The starting design is a 72-residue helical minibinder that rests its first and third helices against an acidic, loop-rich surface of an animal SRCR domain-containing protein. Both the structures and the effects described here come from a prediction model, and real binding may differ.

Target sequence: MLELLGSTPPACYDGSIRLVGGTNSMEGRVEVCSSGAWGTVCDDSWDSTDAGVVCRQLGYGSGTAFGSAYFGQGNGSIVLDDVQCVGSESYLTNCTHTTNHNCGHSEDAGVRCALCTTGSIRLVGGSHDWEGRVE

Starting binder: QLSDIELRLLMKRAARAVELYGDDVTVEMNGKTYTVEDIIELAESRPSMRENLLFFRRDIAKRREKRRQRQQ

Predicted complex (target, then binder):
Amino acid sequence: MLELLGSTPPACYDGSIRLVGGTNSMEGRVEVCSSGAWGTVCDDSWDSTDAGVVCRQLGYGSGTAFGSAYFGQGNGSIVLDDVQCVGSESYLTNCTHTTNHNCGHSEDAGVRCALCTTGSIRLVGGSHDWEGRVE
Amino acid sequence: QLSDIELRLLMKRAARAVELYGDDVTVEMNGKTYTVEDIIELAESRPSMRENLLFFRRDIAKRREKRRQRQQ
């Protein structure tokens, strides 16, 4: 028997996130894998705390929220609406949300992420000529 | 009393309720009910909530417009 022939990976793994339609890989429309397919997120009450969860899940730092399909309209299902992240979640899908939405793709949510700048963050009271608290 | 996180989440619940049911909604958290104006007053008293309050006002306005468009 050949090795595991016939095993077809899903198009994506549930809970995975990607950013589409940005000018670089750190920004774009948020797409979330649900039931093996990419879907979008409605921008209803979509804020910077929610964007931060997305960006950190992707290995970046903080995030800025965008709405009204700023990064373009997606296809497929709108899989999350009224996302209520508290800010500590590791995955966007762990945030409270609803799937019963009244949205169209003209309301697809996006983010712009900042790098996770651990090496660039300066502590207050350091030894440099100028120092400030990173916001 | 509500934490800043709880107040922010209450704002989201209120905005959704406004879209679904109109401006005369109340929303509940921790066994207590709040109007939109109650939420605004709570946020106005907290410097840490300034940006959230600005966002909330915009969110409510957007929800009212979506409600009007659906009723047309």

On the first helix, Arg8, Lys12 and Arg16 form salt bridges with target aspartates. On the third, Phe55 and Asp59 lie against the target's Ser45, followed by further salt bridges from Lys62, Arg63 and Lys66. Each candidate changes the binder and is compared with its parent, the best design so far.

What happens to affinity with aspartate in place of Glu19 and glutamate in place of Lys66? Glu19 hydrogen-bonds to the target's Asn102 and sits near Asp44, while Lys66 pairs with Asp44 and Glu107.

Prediction: It falls sharply, and the model cannot place the binder reliably. Reversing the charge at 66 probably turns attraction into repulsion, though either change could contribute.

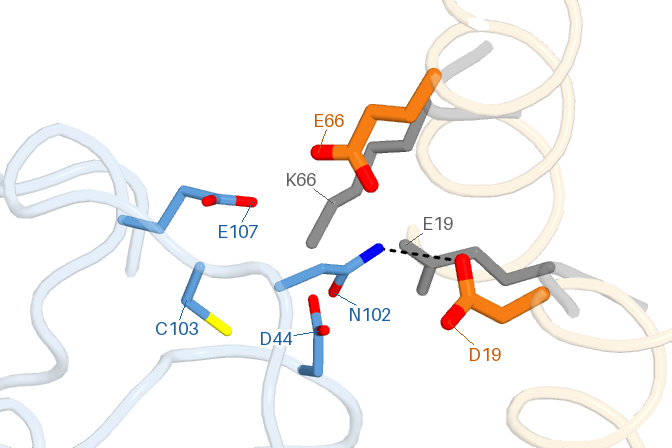
Glutamate at 66 and aspartate at 19 near target Asp44, Asn102 and Glu107, with old side chains gray, new ones orange and target residues blue. Each close-up shows one of several predicted models, with close polar atoms joined by dashes; the description keeps to bonds found in a majority of the models.

If arginine goes in place of Glu19, which lies close to the like-charged target Asp44, does binding go down?

Prediction: Yes, steeply, with no dependable docking. Charge alone would favor this change, so the contacts leave the result unexplained.

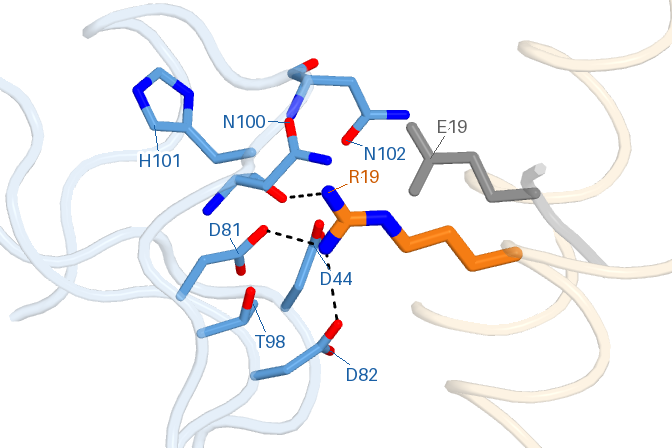
Arginine in place of Glu19, with target Asp44, Asp82 and Asn102.

Is binding worse or better with lysine in place of Leu9 and arginine in place of Phe55? Leu9 leans on the target's Gln84, and Phe55 covers Ser45, Trp46 and Asp47.

Prediction: Much worse, and the binder's position becomes uncertain. Added positive charge may be a poor substitute for nonpolar contact, although the two changes cannot be separated.

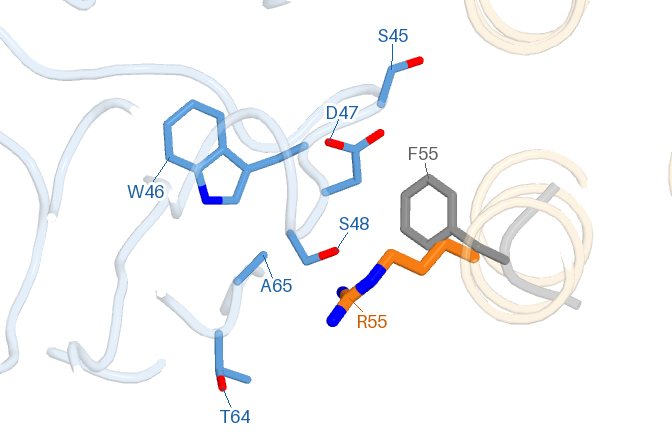
Arginine in place of Phe55, with target Ser45, Trp46 and Asp47.

Does histidine in place of Lys62, the third-helix partner of the target's Asp43, help or harm binding?

Prediction: It harms it greatly, leaving no clear binding arrangement. Histidine is shorter and mostly uncharged at neutral pH, so it probably cannot sustain the salt bridge.

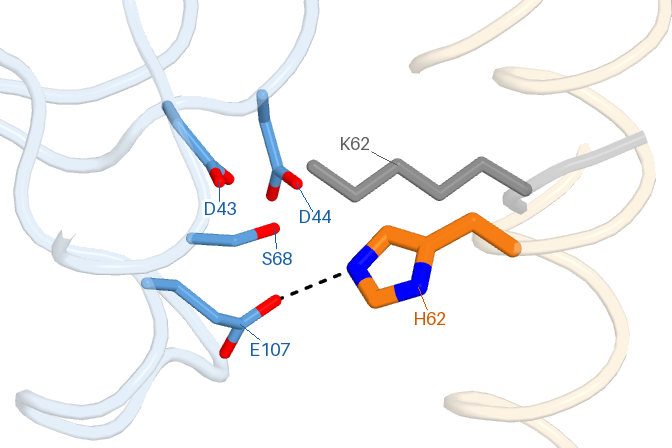
Histidine in place of Lys62, with target Asp43, Asp44 and Glu107.

How does affinity respond to lysine in place of Arg16, which lies against the target's Asp82 and forms a salt bridge with it?

Prediction: It falls. Lysine keeps both interactions, while the binder's Phe55 loses touch with target Asp47. The contacts say little about why, but arginine's broad guanidinium group may hold a carboxylate better.

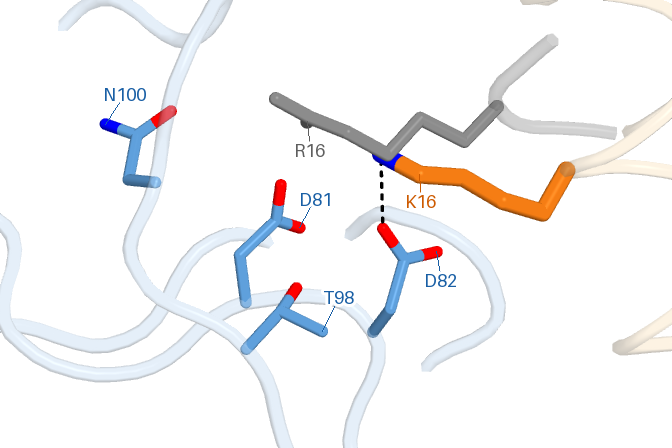
Lysine in place of Arg16, with target Asp81, Asp82 and Thr98.

With histidine in place of Lys66, which bridges the target's Asp44 and Glu107, does binding drop?

Prediction: Yes, a long way, and no trustworthy complex emerges. This change stands alone, suggesting that the two carboxylates need lysine's charge, its reach or both.

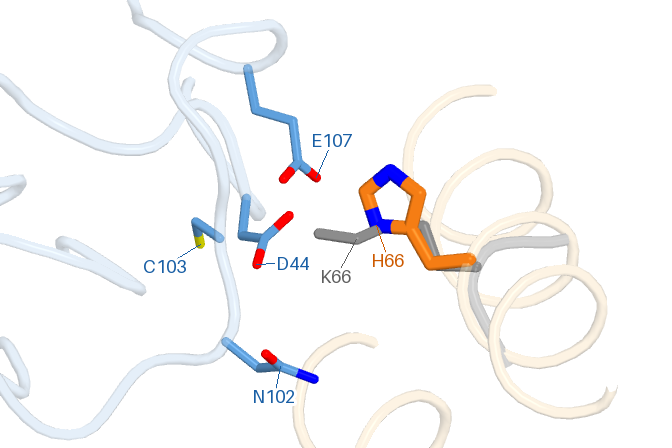
Histidine in place of Lys66, with target Asp44 and Glu107.

Is binding worse or better with tyrosine in place of Asp59, together with histidine in place of Lys66? Asp59 hydrogen-bonds to the target's Ser45, and Lys66 serves Asp44 and Glu107.

Prediction: Far worse, with the docking unresolved. Histidine alone does as much, so little can be learned about the tyrosine.

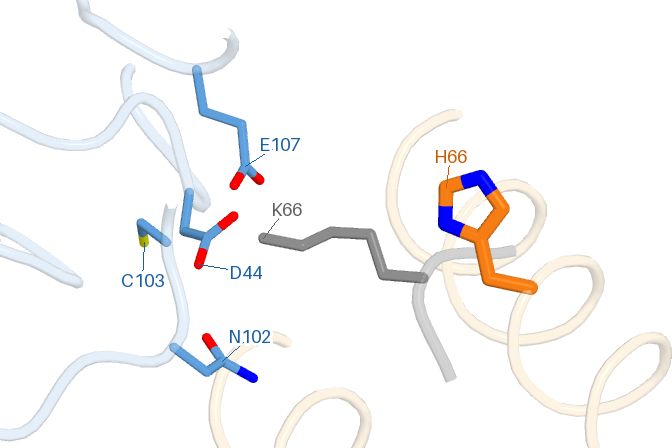
Histidine at 66 near target Asp44 and Glu107, with the variant laid onto the earlier design's pose.

Does threonine in place of Ile5, which rests on the target's Val86 near the start of the first helix, help or harm?

Prediction: It helps binding, and this candidate becomes the parent. Thr5 only grazes Val86, so no new contact explains the gain. A smaller, more polar residue may suit this edge of the interface.

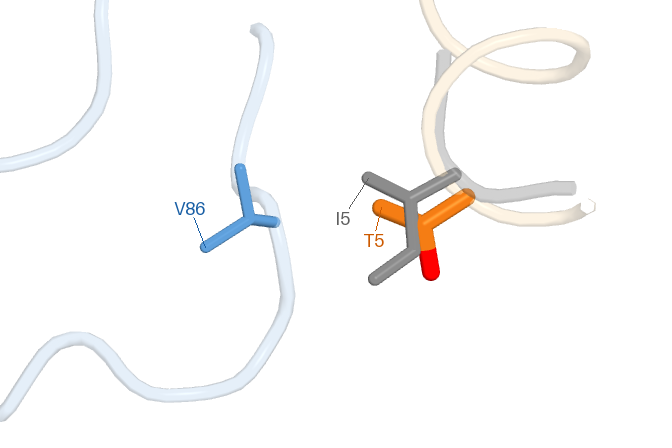
Threonine in place of Ile5, beside target Val86.

What happens to affinity with methionine in place of Thr5 and tyrosine in place of Lys66? Thr5 brushes the target's Val86, and Lys66 pairs with Asp44 and Glu107.

Prediction: It falls heavily, and the binder finds no convincing seat. Losing the charge at 66 is a plausible cause, but the longer side chain at 5 could also matter.

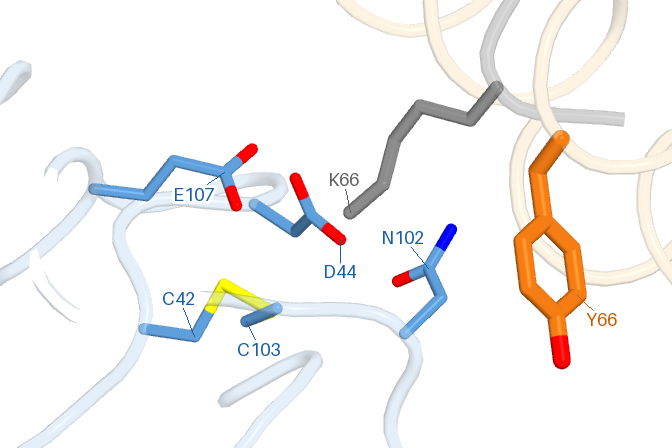
Tyrosine in place of Lys66, with target Asp44, Asn102 and Glu107.

If alanine goes in place of the binder's Ser45 and glutamine in place of Asp59, does binding go down? That serine, on the second helix, has no steady target contact, whereas Asp59 hydrogen-bonds to the target's own Ser45.

Prediction: Yes, markedly, and the model is unsure where the binder sits. This candidate cannot show which change is responsible.

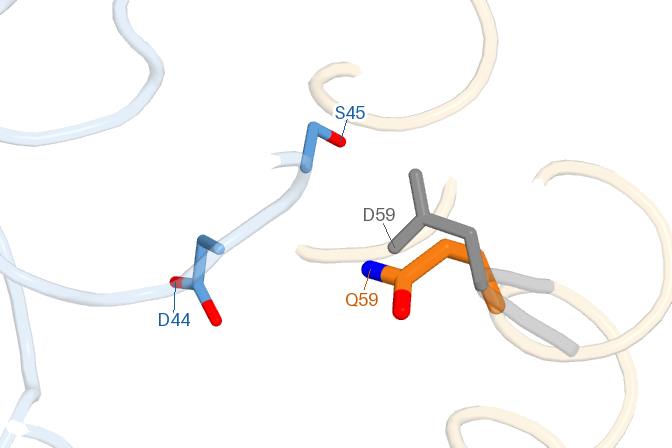
Glutamine at 59 near target Asp44 and Ser45, with the variant laid onto the earlier design's pose.

Is binding worse or better with lysine in place of Arg16 and valine in place of Lys66? The old residues pair with the target's Asp82 and with Asp44 and Glu107, respectively.

Prediction: Much worse, without a reliable placement. Lysine at 16 was already unfavorable, and short, uncharged valine probably compounds the loss because it cannot form salt bridges.

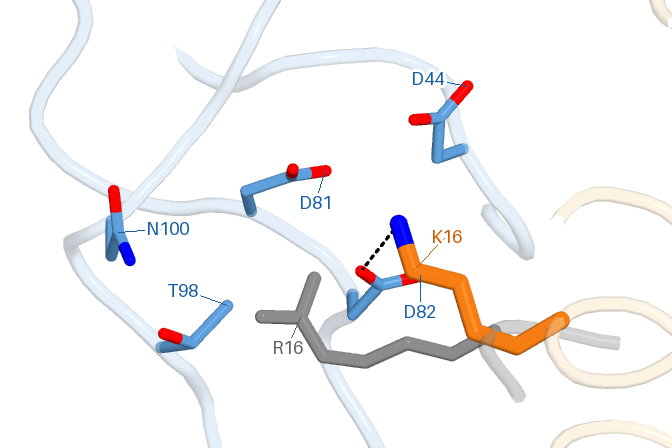
Lysine in place of Arg16, with target Asp44, Asp82 and Thr98.

Does lysine in place of Arg63 help or harm? This third-helix arginine forms salt bridges with the target's Asp44 and Asp82 and hydrogen-bonds to Ser45.

Prediction: It harms binding severely, and the complex becomes ill-defined. The charge is unchanged, so the likely loss is arginine's forked tip, which can engage several partners at once.

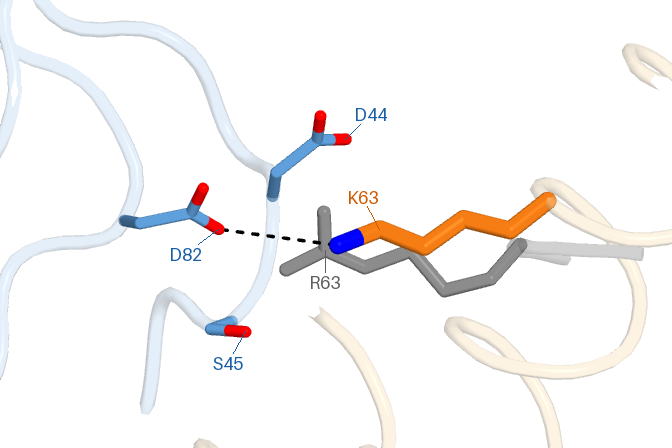
Lysine in place of Arg63, with target Asp44, Ser45 and Asp82.

What becomes of affinity with threonine in place of Arg8 and tyrosine in place of Lys12? Arg8 engages the target's Asp47, Thr49 and Cys85 backbone. Lys12 pairs with Asp47 and Asp50, touches Gln84 and hydrogen-bonds to the backbone of Ser45 and Val83.

Prediction: It plunges, and no credible docking remains. Together the changes remove the positive charges facing Asp47, probably undoing the first helix's hold.

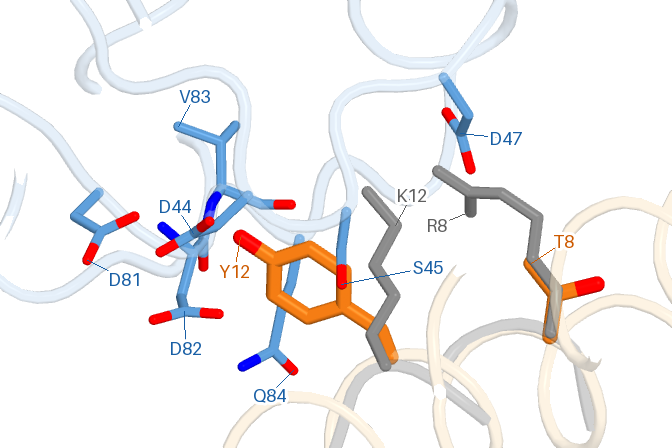
Tyrosine at 12 and threonine at 8 with target Ser45, Asp47 and Val83, the variant laid onto the earlier design's pose.

With asparagine in place of Arg8, which reaches the target's Asp47, Thr49 and Cys85, does binding drop?

Prediction: Yes, substantially. Asn8 hydrogen-bonds to Asp47, but the salt bridge and the other links disappear. The binder's Leu9 and Phe55 pick up target Val86 and Ala65, apparently too little to replace arginine's length and charge.

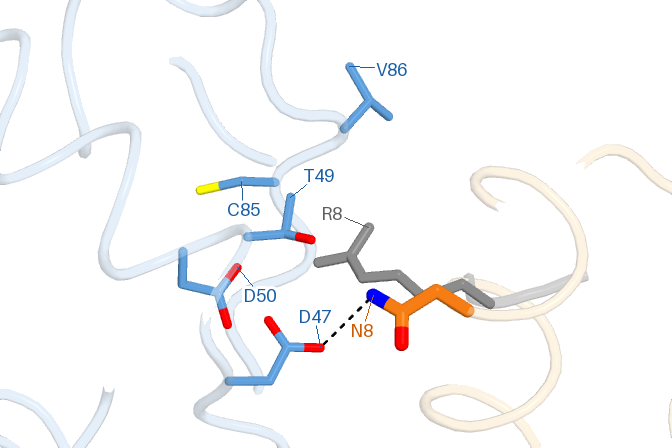
Asparagine in place of Arg8, with target Asp47, Thr49 and Cys85.

Is binding worse or better with alanine in place of Arg8 and methionine in place of Phe55? Arg8 ties down the target's Asp47, Thr49 and Cys85, and in this parent Phe55 lies over Ser45 and Asp47.

Prediction: Far worse. Ala8 scarcely reaches Asp47, Met55 just skims Trp46, and Lys12 loses its hydrogen bond to the target's Ser45 backbone. Losing Arg8 may be enough to explain this, so methionine's share is unclear.

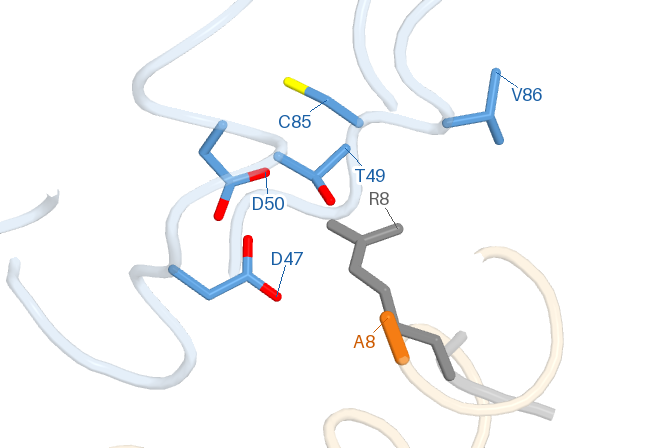
Alanine in place of Arg8, with target Asp47, Thr49 and Cys85.

Does tryptophan in place of Thr5, which is in light contact with the target's Val86, help or harm?

Prediction: It harms binding badly, and the model settles on no firm arrangement. The bulky ring may crowd the loop around Val86, consistent with threonine outdoing isoleucine here.

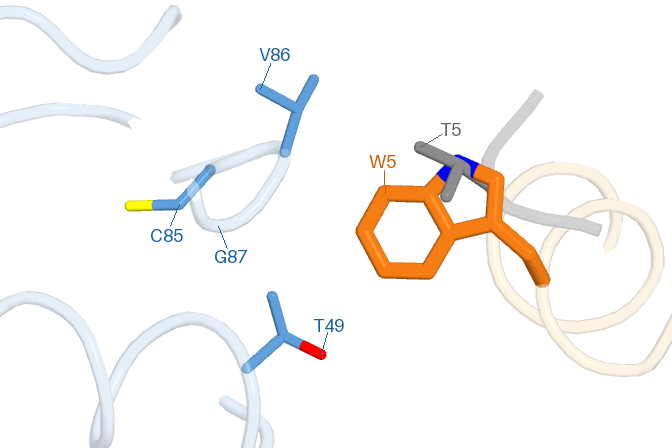
Tryptophan in place of Thr5, with target Thr49, Cys85 and Val86.

What happens to affinity with glutamine in place of Asn52 and lysine in place of Arg63? Both are on the third helix, where Asn52 makes no lasting target contact and Arg63 links the target's Asp44, Ser45 and Asp82.

Prediction: It falls steeply, with the binder's placement in doubt. Lysine at 63 behaves this way alone, and glutamine at 52 brings no rescue.

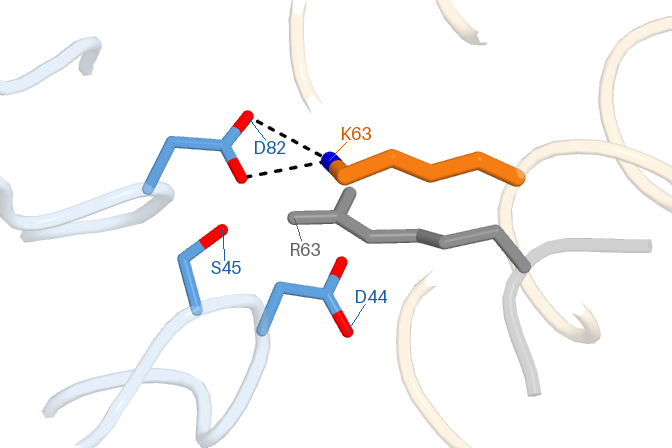
Lysine in place of Arg63, with target Asp44, Ser45 and Asp82.

If alanine goes in place of Val25 and glutamine in place of Asp59, does binding go down? Val25 sits in a binder loop with no steady target contact, and Asp59 touches and hydrogen-bonds to the target's Ser45.

Prediction: No, it goes up greatly, and this candidate becomes the parent. Ala25 also stays clear of the target, while Gln59 keeps the old interactions and adds a hydrogen bond to the Ser45 backbone. A longer, neutral amide plausibly suits this acidic loop. Yet the same glutamine fared poorly alongside alanine at binder position 45, so context seems to matter and the gain belongs to the pair.

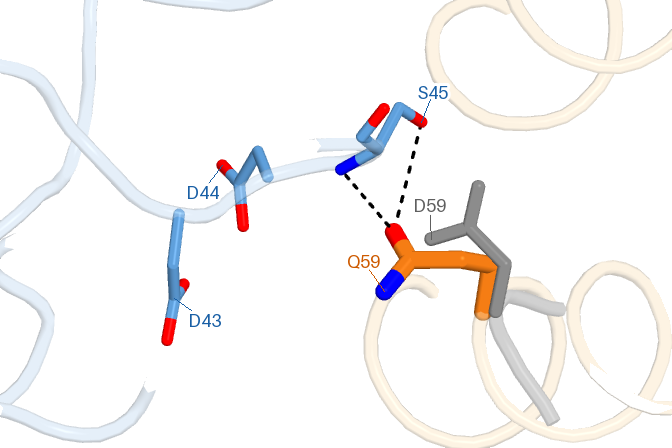
Glutamine in place of Asp59, with target Asp43, Asp44 and Ser45.

Is binding worse or better with arginine in place of Asn30, a binder loop residue with no regular target contact?

Prediction: Neither; it is about the same, and the parent stays. Arg30 makes no steady contact either, so its charge is probably too remote to matter.

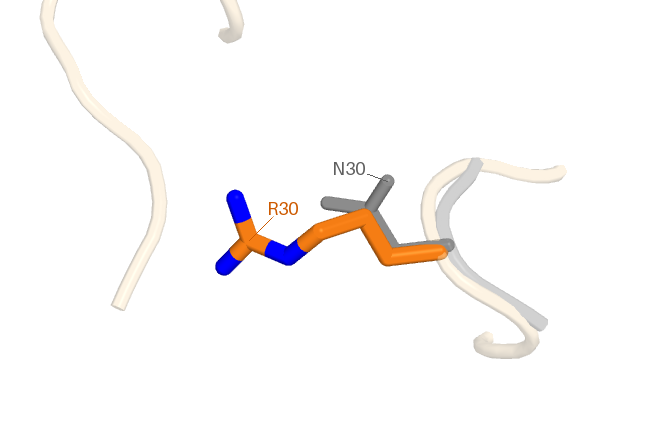
Arginine in place of Asn30, with no target residue close enough to be drawn.

The best design overall carries threonine in place of Ile5, alanine in place of Val25 and glutamine in place of Asp59. It is predicted to bind far better than the start, and its interface is modelled with confidence.

Final binder: QLSDTELRLLMKRAARAVELYGDDATVEMNGKTYTVEDIIELAESRPSMRENLLFFRRQIAKRREKRRQRQQ

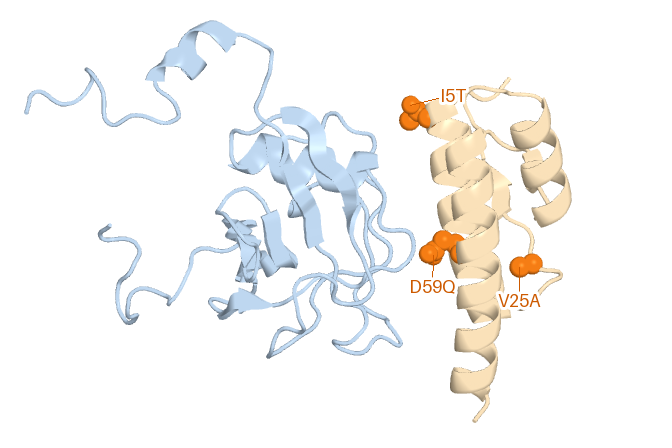
The final complex, with the target pale blue, the binder pale orange and side chains that differ from the start as orange spheres.

For this target, the predictions favor long, positively charged side chains aimed at particular carboxylates. On the first helix, that means Arg8 for the target's Asp47, Lys12 for Asp47 and Asp50, and Arg16 for Asp82. On the third, it means Arg63 between Asp44 and Asp82, Lys62 at Asp43, Asp44 and Glu107, and Lys66 at Asp44 and Glu107. The evidence for Lys12 rests on its contacts and a paired change.

Around these, the predictions favor a small residue such as threonine at 5 and, in combination with Ala25, glutamine at 59 to hydrogen-bond with the target's Ser45. Nonpolar Leu9 and Phe55 appear worth keeping, though neither was changed alone. They disfavor bulk at 5, lysine in place of Arg16 or Arg63, and neutral or acidic replacements for the salt-bridging residues. Extra positive charge brings no automatic benefit: arginine is predicted to weaken binding greatly at 19 and to make little difference at 30.